The target is a DUF306 domain-containing protein from Sphingobacteriaceae; the binder is a nanobody, and each chain is numbered sequentially.

Target sequence: MKAFRIIILSLLFFSGCRAFNESADQPELADVQWQLLAMNQKPADLGNKAFIRFNDKDRKIAGKAACNSIFADYELTGNKLSFADIGSTKMYCEGLMDQENQIITNLEKTRRFEIKYGLLYLYGSDDLLLTFKKVNTDK

Starting binder sequence: QVQLQESGGGLVQAGGSLRLSCKASGISLSKLLVTWYRQAPGKERELVALIFNNGEAYTVDSVKGRFTISRDNVQNTVYLEMNNLKPEDTAVYYCNALDPRSPDDYWGQGTQVTVSS

Computed backbone of the complex, before any changes:
Amino acid sequence: MKAFRIIILSLLFFSGCRAFNESADQPELADVQWQLLAMNQKPADLGNKAFIRFNDKDRKIAGKAACNSIFADYELTGNKLSFADIGSTKMYCEGLMDQENQIITNLEKTRRFEIKYGLLYLYGSDDLLLTFKKVNTDK
Amino acid sequence: QVQLQESGGGLVQAGGSLRLSCKASGISLSKLLVTWYRQAPGKERELVALIFNNGEAYTVDSVKGRFTISRDNVQNTVYLEMNNLKPEDTAVYYCNALDPRSPDDYWGQGTQVTVSS
């Protein structure tokens, strides 16, 4: 009786580990540097000056919005995505402030996302707002 | 029924050129975001270039200056002009069309490009 119950318990324990071989795919949103390609379907040409990273442990983003560093809280449910408490440093960079304001405004308007083979699309209610590409962040 | 048909692939010597076409039927490409991807054997599908519905375009750094994406809304076709081809450009090339207002997208079946040394 006791030995049989121990064997059953061991099988359940082992079965749990095998069934949960949970190197399962994580959402590709977090722990990736997303470099901005376009705003409102217009290429931004900002290179490394515009990017975001998502941290899924604290539900925050950090990055750069042309001139200033940016940070925000985010909420994520399925493909619904929104940003709150968007903040930035307050430097002035001649020629970049309009693009920075556009990035921040589009983050404020974001309501959902899609990921397609290294592209991140952020949408408002009806519009494609921002397009990012995945870049290598290990260096 | 919406269909995307890639064509223009083939075997070419290194340094050569090809022009790929992505022709749509059943939907107008004029309001869609169109993307070229490629997939080499044993590798993941990767971005090559995209063109927005306003004609603005982006190409990845590895093909910048060699590949040009363009749109002909009268022919309902998007092109990928590939110049100075290298063996590392060998892949199946896929077009994707995405409605920027919807999660729906469409894929072609791909066209093979093989660049020999």

Every structure and every change in binding described here is a computational model's prediction, not an observation.

## Mutant 1: positions 33, 58 and 105

Effect on predicted affinity, L to I at position 33 (CDR1), Y to F at position 58 (CDR2) and D to L at position 105 (CDR3): strongly detrimental. The starting design stays the running best. Its L33 rests on target Y121, Y58 hydrogen-bonds to target K133, and D105 forms a salt bridge with target K116. I33 loses Y121, F58 keeps only nonpolar contact with L37 and K133, and L105 touches K116 without pairing charges. Losing the negative charge opposite K116 is a likely contributor, though the three substitutions are not separated.

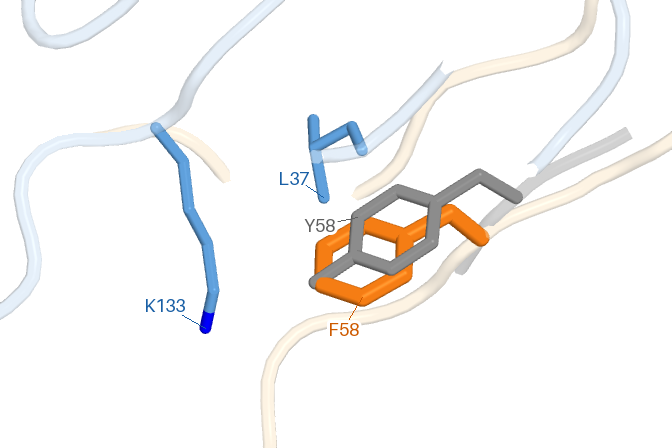
Y to F at position 58, near target residues L37 and K133, with the old side chain gray, the new one orange and the target's residues blue. These views use one predicted model apiece and draw its polar contacts as dashes; the description keeps to bonds found in a majority of the models.

## Mutant 2: positions 33, 58 and 101

Given L to R at position 33, Y to K at position 58 and R to T at position 101 (CDR3), the variant is expected to fall far short of the running best in binding the target, so none is kept. The model settles on no reliable arrangement, leaving no new contacts to read. In the running best, Y58 sits against target K133; putting a lysine there brings two positive charges together, which may be part of the problem.

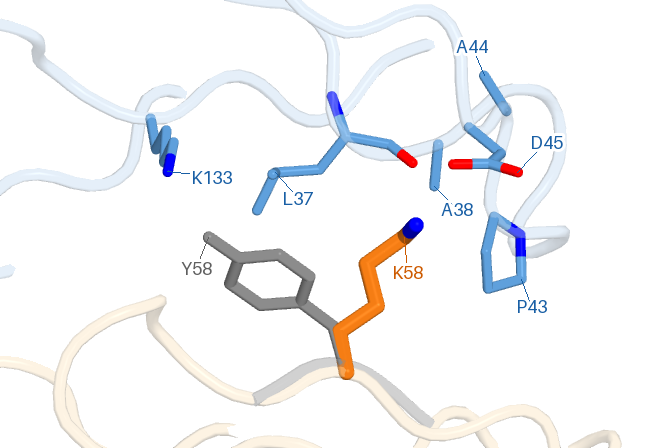
Y to K at position 58, laid onto the earlier design's pose, with target residues including L37, P43 and K133.

## Mutant 3: positions 102 and 103

In the model, S to T at position 102 and P to G at position 103, both in CDR3, render the binder much stickier toward the target. Both substitutions carry forward into a new running best. S102 made only slight contact with target R112 and Y123; T102 now hydrogen-bonds to R112 through its backbone. G103 touches E114 and Y123 lightly, as P103 touched its neighbors. Nearby, L98 gains contact with K116, while Y37 drops its hydrogen bond to that residue's backbone. Removing proline's rigid ring may let the loop settle better, but the pair was tested together.

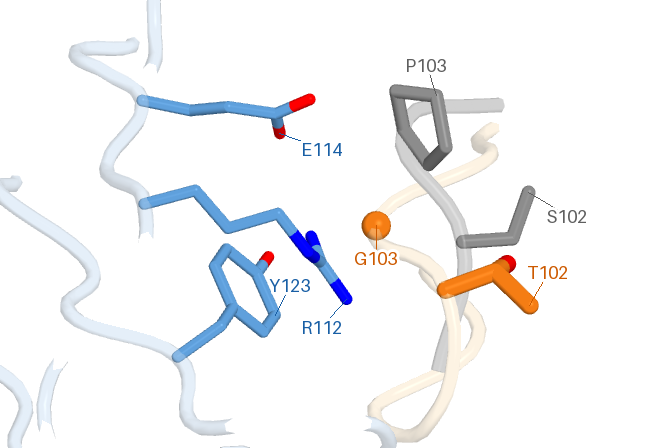
S to T at position 102 and P to G at position 103, with target residues R112, E114 and Y123.

## Mutant 4: positions 56 and 100

Effect on predicted affinity, E to N at position 56 (CDR2) and P to I at position 100 (CDR3): essentially none expected. The running best is unchanged. N56 still lies against target P43 and adds a side-chain hydrogen bond to the backbone of Q41. I100 keeps its nonpolar contact with L128 but loses Q41 and the backbone pairing with L128. T102 also loses its bond to R112. Gains and losses may simply offset each other.

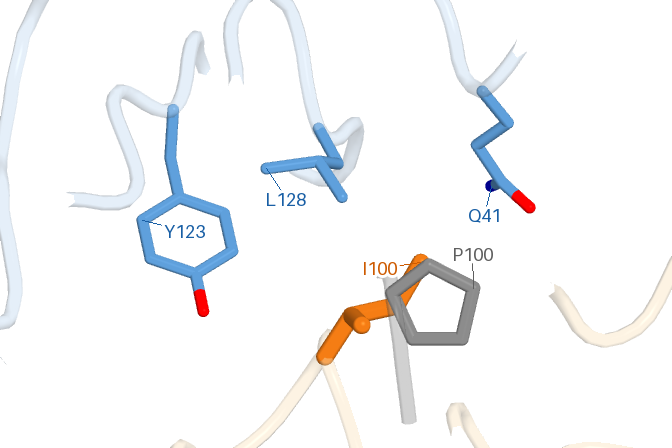
P to I at position 100, with target residues Q41, Y123 and L128.

## Mutant 5: positions 50, 54 and 103

Given L to I at position 50, N to Y at position 54 (both CDR2) and G to H at position 103, the variant is expected to roughly equal the running best in binding the target, and is not adopted. I50 keeps the contact with target L119, as a similar nonpolar side chain might. Y54 finds no lasting partner, while H103 now rests on Y123. Elsewhere, N53 trades its hydrogen bond to Q41 for plain contact, and L98 loses K116.

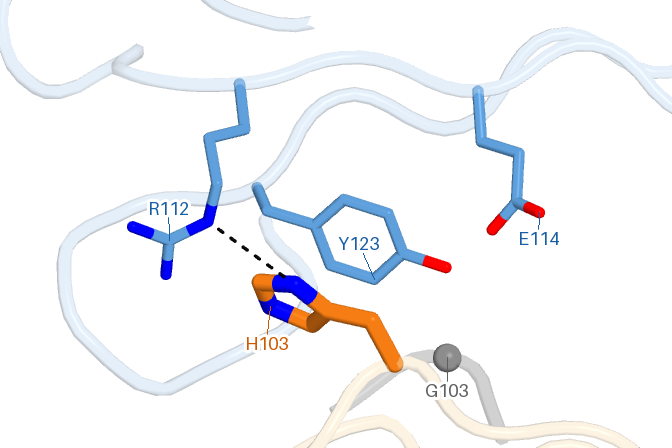
G to H at position 103, with target residues R112, E114 and Y123.

## Mutant 6: positions 98 and 105

In the model, L to M at position 98 (CDR3) and D to E at position 105 render the binder less sticky toward the target. The running best stands. L98 touches both K116 and Y121 of the target; M98 keeps only Y121. E105 preserves the salt bridge with K116 but loses the closer contact that D105 also makes. Glutamate has the same charge on a longer side chain, so charge alone may not be enough here.

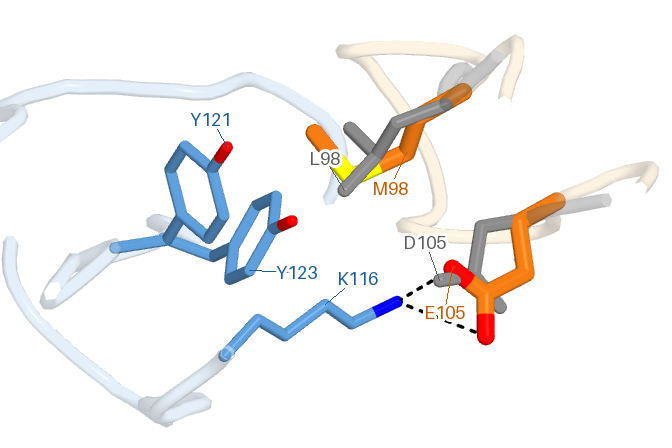
L to M at position 98 and D to E at position 105, with target residues K116, Y121 and Y123.

## Mutant 7: positions 53 and 56

Effect on predicted affinity, N to D at position 53 and E to T at position 56, both in CDR2: detrimental. Neither is kept. N53 hydrogen-bonds to target Q41, whereas D53 only grazes it. T56 still lies against P43, as E56 does. The weaker hold on Q41 is a possible cause, but the two substitutions were not tried apart.

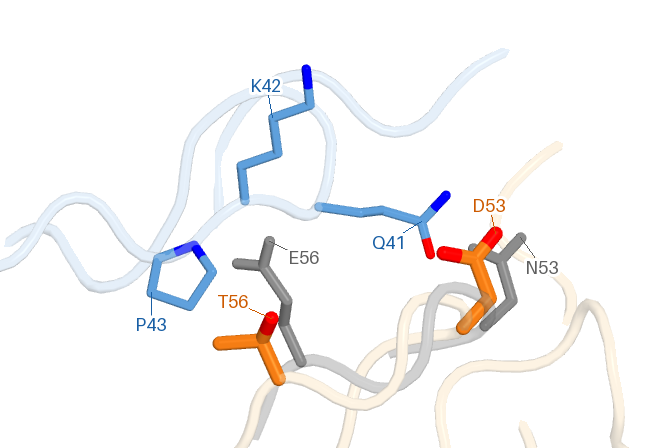
N to D at position 53 and E to T at position 56, with target residues Q41, K42 and P43.

## Mutant 8: positions 100, 102 and 103

Given P to R at position 100, T to N at position 102 and G to K at position 103, the variant is expected to fall far short of the running best in binding the target, which therefore stays put. No trustworthy placement emerges for the new side chains. P100 had rested on target Q41 and L128, and T102 had bonded to R112 through its backbone. A long, charged arginine is a poor match for nonpolar L128, which may contribute.

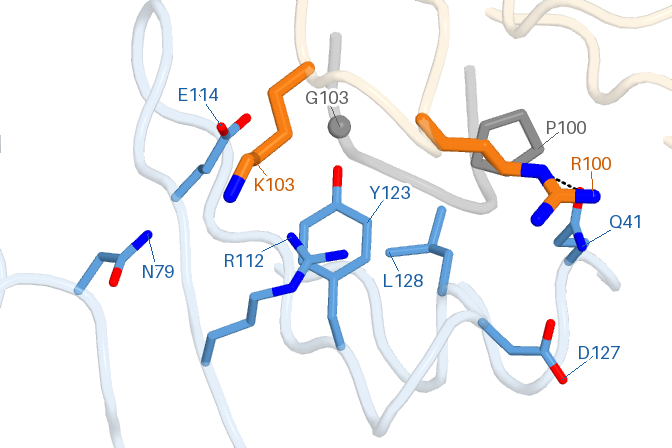
P to R at position 100 and G to K at position 103, with target residues including Q41, R112, E114 and L128.

## Mutant 9: positions 52, 56 and 105

In the model, F to N at position 52 (CDR2), E to F at position 56 and D to W at position 105 render the binder far less sticky toward the target. All three are dropped. The variant's pose is too uncertain to interpret. In the running best, F52 covers target A38, Q41 and P43, E56 meets P43, and D105 pairs with K116. Tryptophan cannot replace that negative charge, a likely but not isolated part of the loss.

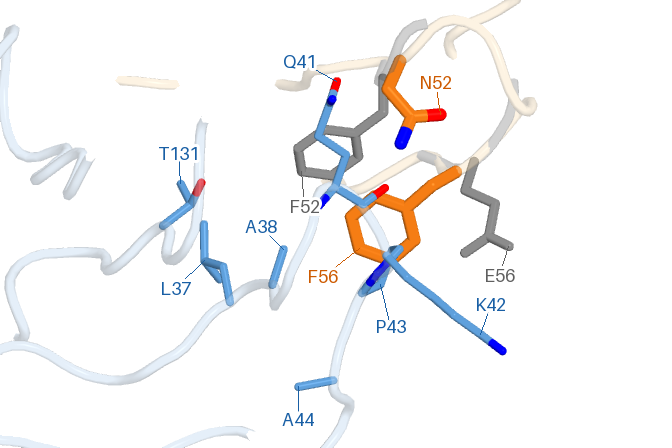
F to N at position 52 and E to F at position 56, laid onto the earlier design's pose, with target residues including A38, Q41 and P43.

## Mutant 10: positions 98 and 102

Effect on predicted affinity, L to R at position 98 and T to P at position 102: strongly detrimental. The running best remains. R98 looks well connected, with a salt bridge to target E114, a hydrogen bond to Y123 and contact with Y121, yet it also sits near the like-charged K116. P102 touches R112 and D126 but loses the backbone bond to R112, as does neighboring R101. Repulsion between R98 and K116 may outweigh the new contacts.

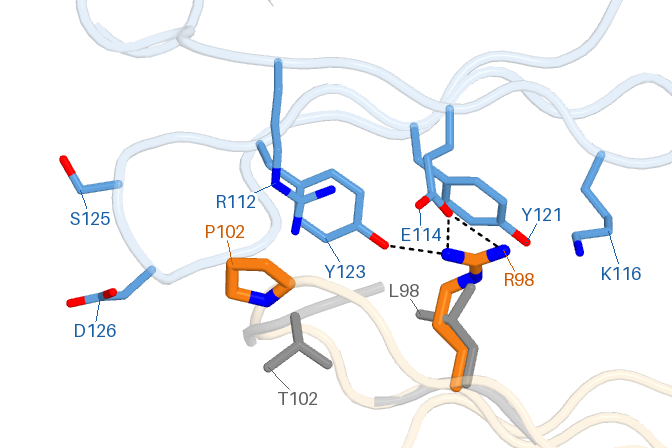
L to R at position 98 and T to P at position 102, with target residues including R112, E114, K116 and Y121.

## Mutant 11: positions 50 and 52

Given L to F at position 50 and F to L at position 52, the variant is expected to fall far short of the running best in binding the target, and is set aside. The model offers no dependable pose. Before the change, L50 meets target L119, and F52 lies over A38, Q41 and P43. Both new side chains are nonpolar, so a mismatch of size and shape is a reasonable guess.

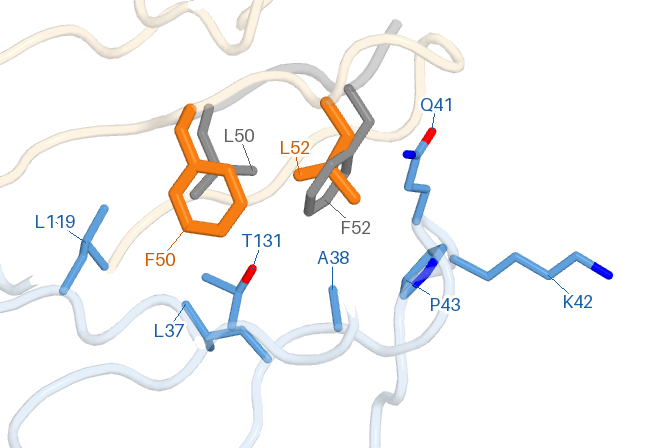
L to F at position 50 and F to L at position 52, with target residues including A38, Q41, P43 and L119.

## Mutant 12: positions 58 and 101

In the model, Y to F at position 58 and R to F at position 101 render the binder less sticky toward the target. Neither is carried forward. F58 still lies against target L37 and K133 but, lacking tyrosine's hydroxyl, cannot make the hydrogen bond to K133. F101 loses the backbone bond to R112 and touches its surroundings only lightly. L33 also loses Y121, and L98 loses K116. The two substitutions share the blame.

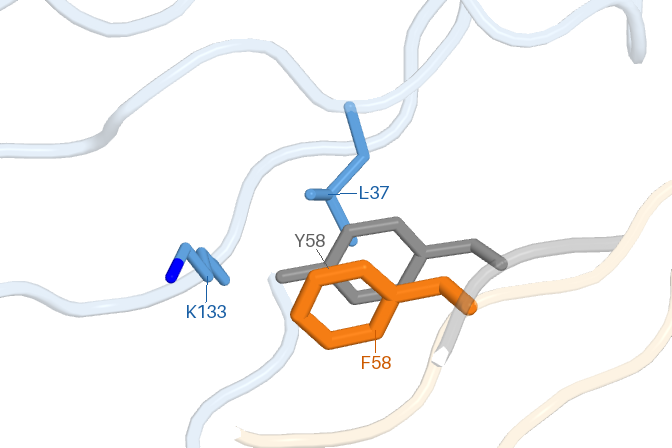
Y to F at position 58, with target residues L37 and K133.

## Mutant 13: positions 32, 98 and 100

Effect on predicted affinity, L to Y at position 32 (CDR1), L to I at position 98 and P to I at position 100: beneficial. All three enter the new running best. Y32 has no steady target contact, like L32 before it. I98 keeps Y121 and exchanges K116 for E114. I100 keeps the backbone pairing with L128 but loses side-chain contact there and with Q41. Around them, Y37 bonds to the backbone of K116, L50 reaches L37, and the backbone of D99 bonds to Y123. The new side chains' own contacts do not explain the gain.

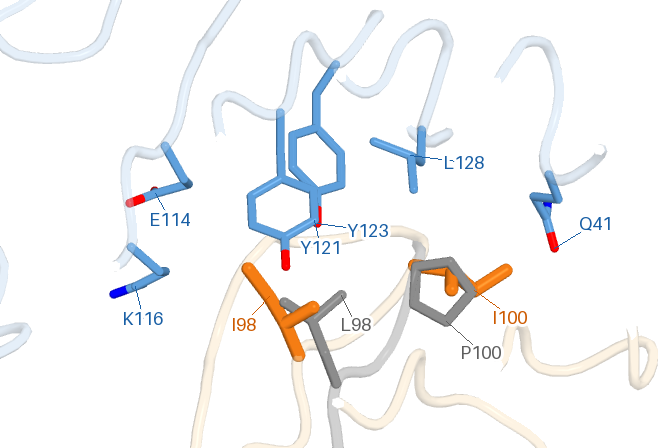
L to I at position 98 and P to I at position 100, with target residues including Q41, E114, Y121 and L128.

## Mutant 14: positions 98 and 105

Given I to Y at position 98 and D to R at position 105, the variant is expected to fall far short of the running best in binding the target. The running best holds. Y98 keeps target Y121 and gains hydrogen bonds to E114 and Y123. R105, however, replaces the salt bridge with a positive charge beside positive K116, and this repulsion is the likeliest reason, though position 98 changed too.

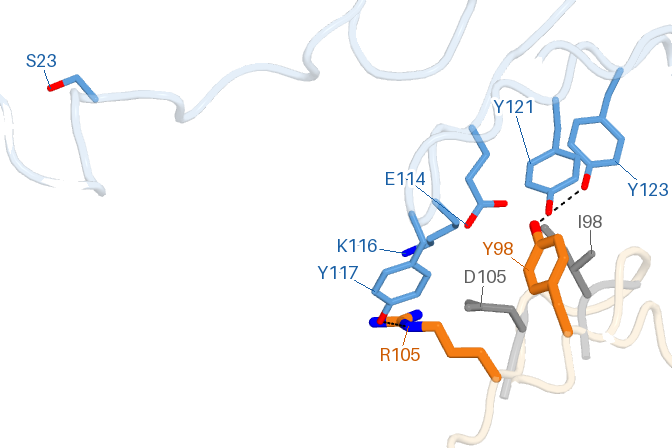
I to Y at position 98 and D to R at position 105, with target residues including E114, K116, Y121 and Y123.

## Mutant 15: positions 52 and 99

In the model, F to Y at position 52 and D to P at position 99 (CDR3) render the binder far less sticky toward the target. Both are discarded. Y52 gains a hydrogen bond to target T131 but loses P43; P99 keeps its backbone bond to Y123. R101 even gains a salt bridge with D127. Against that, L33 loses Y121, and L50 loses L37 and L119. Lost nonpolar contact may matter, but the contacts do not fully account for so large a drop.

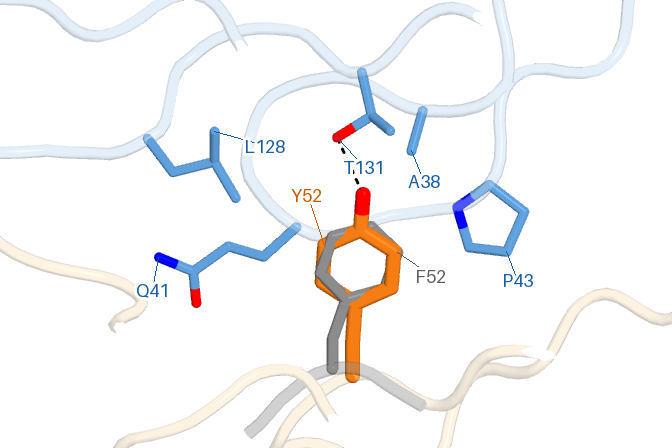
F to Y at position 52, with target residues including A38, Q41, P43 and T131.

## Mutant 16: positions 53 and 57

Effect on predicted affinity, N to P at position 53 and A to T at position 57, both in CDR2: beneficial. Both substitutions are adopted. N53 only skims target Q41 in the running best; P53 rests on it. Next door, N54 gains a backbone hydrogen bond to Q41 and closer contact with it. T57 touches P43 as lightly as A57 did. Some contacts disappear, including L50 with L119. Proline's rigidity may steady this loop, though the pair was not split.

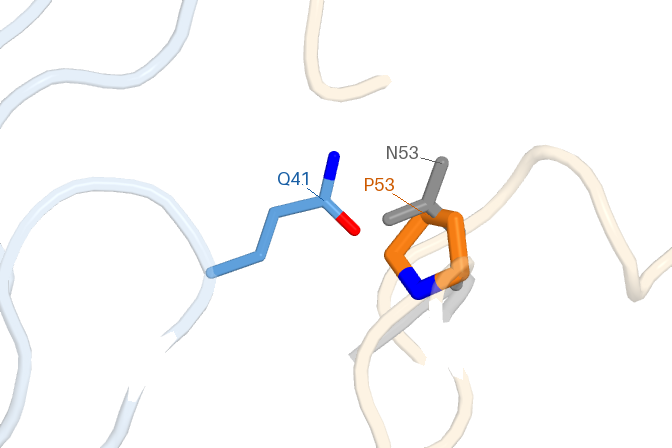
N to P at position 53, with target residue Q41.

## The best design

Mutant 16 is the best overall, predicted to bind far better than the starting design.

Final binder sequence: QVQLQESGGGLVQAGGSLRLSCKASGISLSKYLVTWYRQAPGKERELVALIFPNGETYTVDSVKGRFTISRDNVQNTVYLEMNNLKPEDTAVYYCNAIDIRTGDDYWGQGTQVTVSS

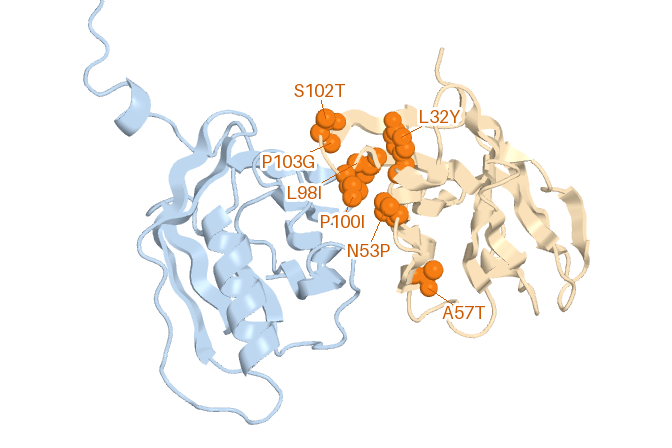
The whole final complex, with the target pale blue, the binder pale orange and the side chains that differ from the start as orange spheres.

## What this target wants from a binder

The predictions favor a nonpolar core with a few well-placed polar partners. Most substitutions came in groups, so these lessons are tentative.

At position 105, keep aspartate opposite target K116: L, E, W and R all appear in weaker variants. At position 52, keep phenylalanine over A38, Q41 and P43, since N, L and Y each accompany large losses. At position 58, tyrosine offers both nonpolar contact with L37 and a hydrogen bond to K133; F and K appear only in weaker variants.

Position 98 favors a compact nonpolar side chain, leucine or isoleucine, against Y121. Position 100 accepts proline or isoleucine near L128, while arginine appears in a failed group. Position 50 tolerates leucine or isoleucine, but phenylalanine appears in a much weaker pair. Threonine at 102 with glycine at 103, and proline at 53 beside Q41, belong to favored combinations.

Above all, avoid placing positive charge near K116 or K133, and don't judge a variant by its new bonds alone: several gained them and were still predicted to bind worse.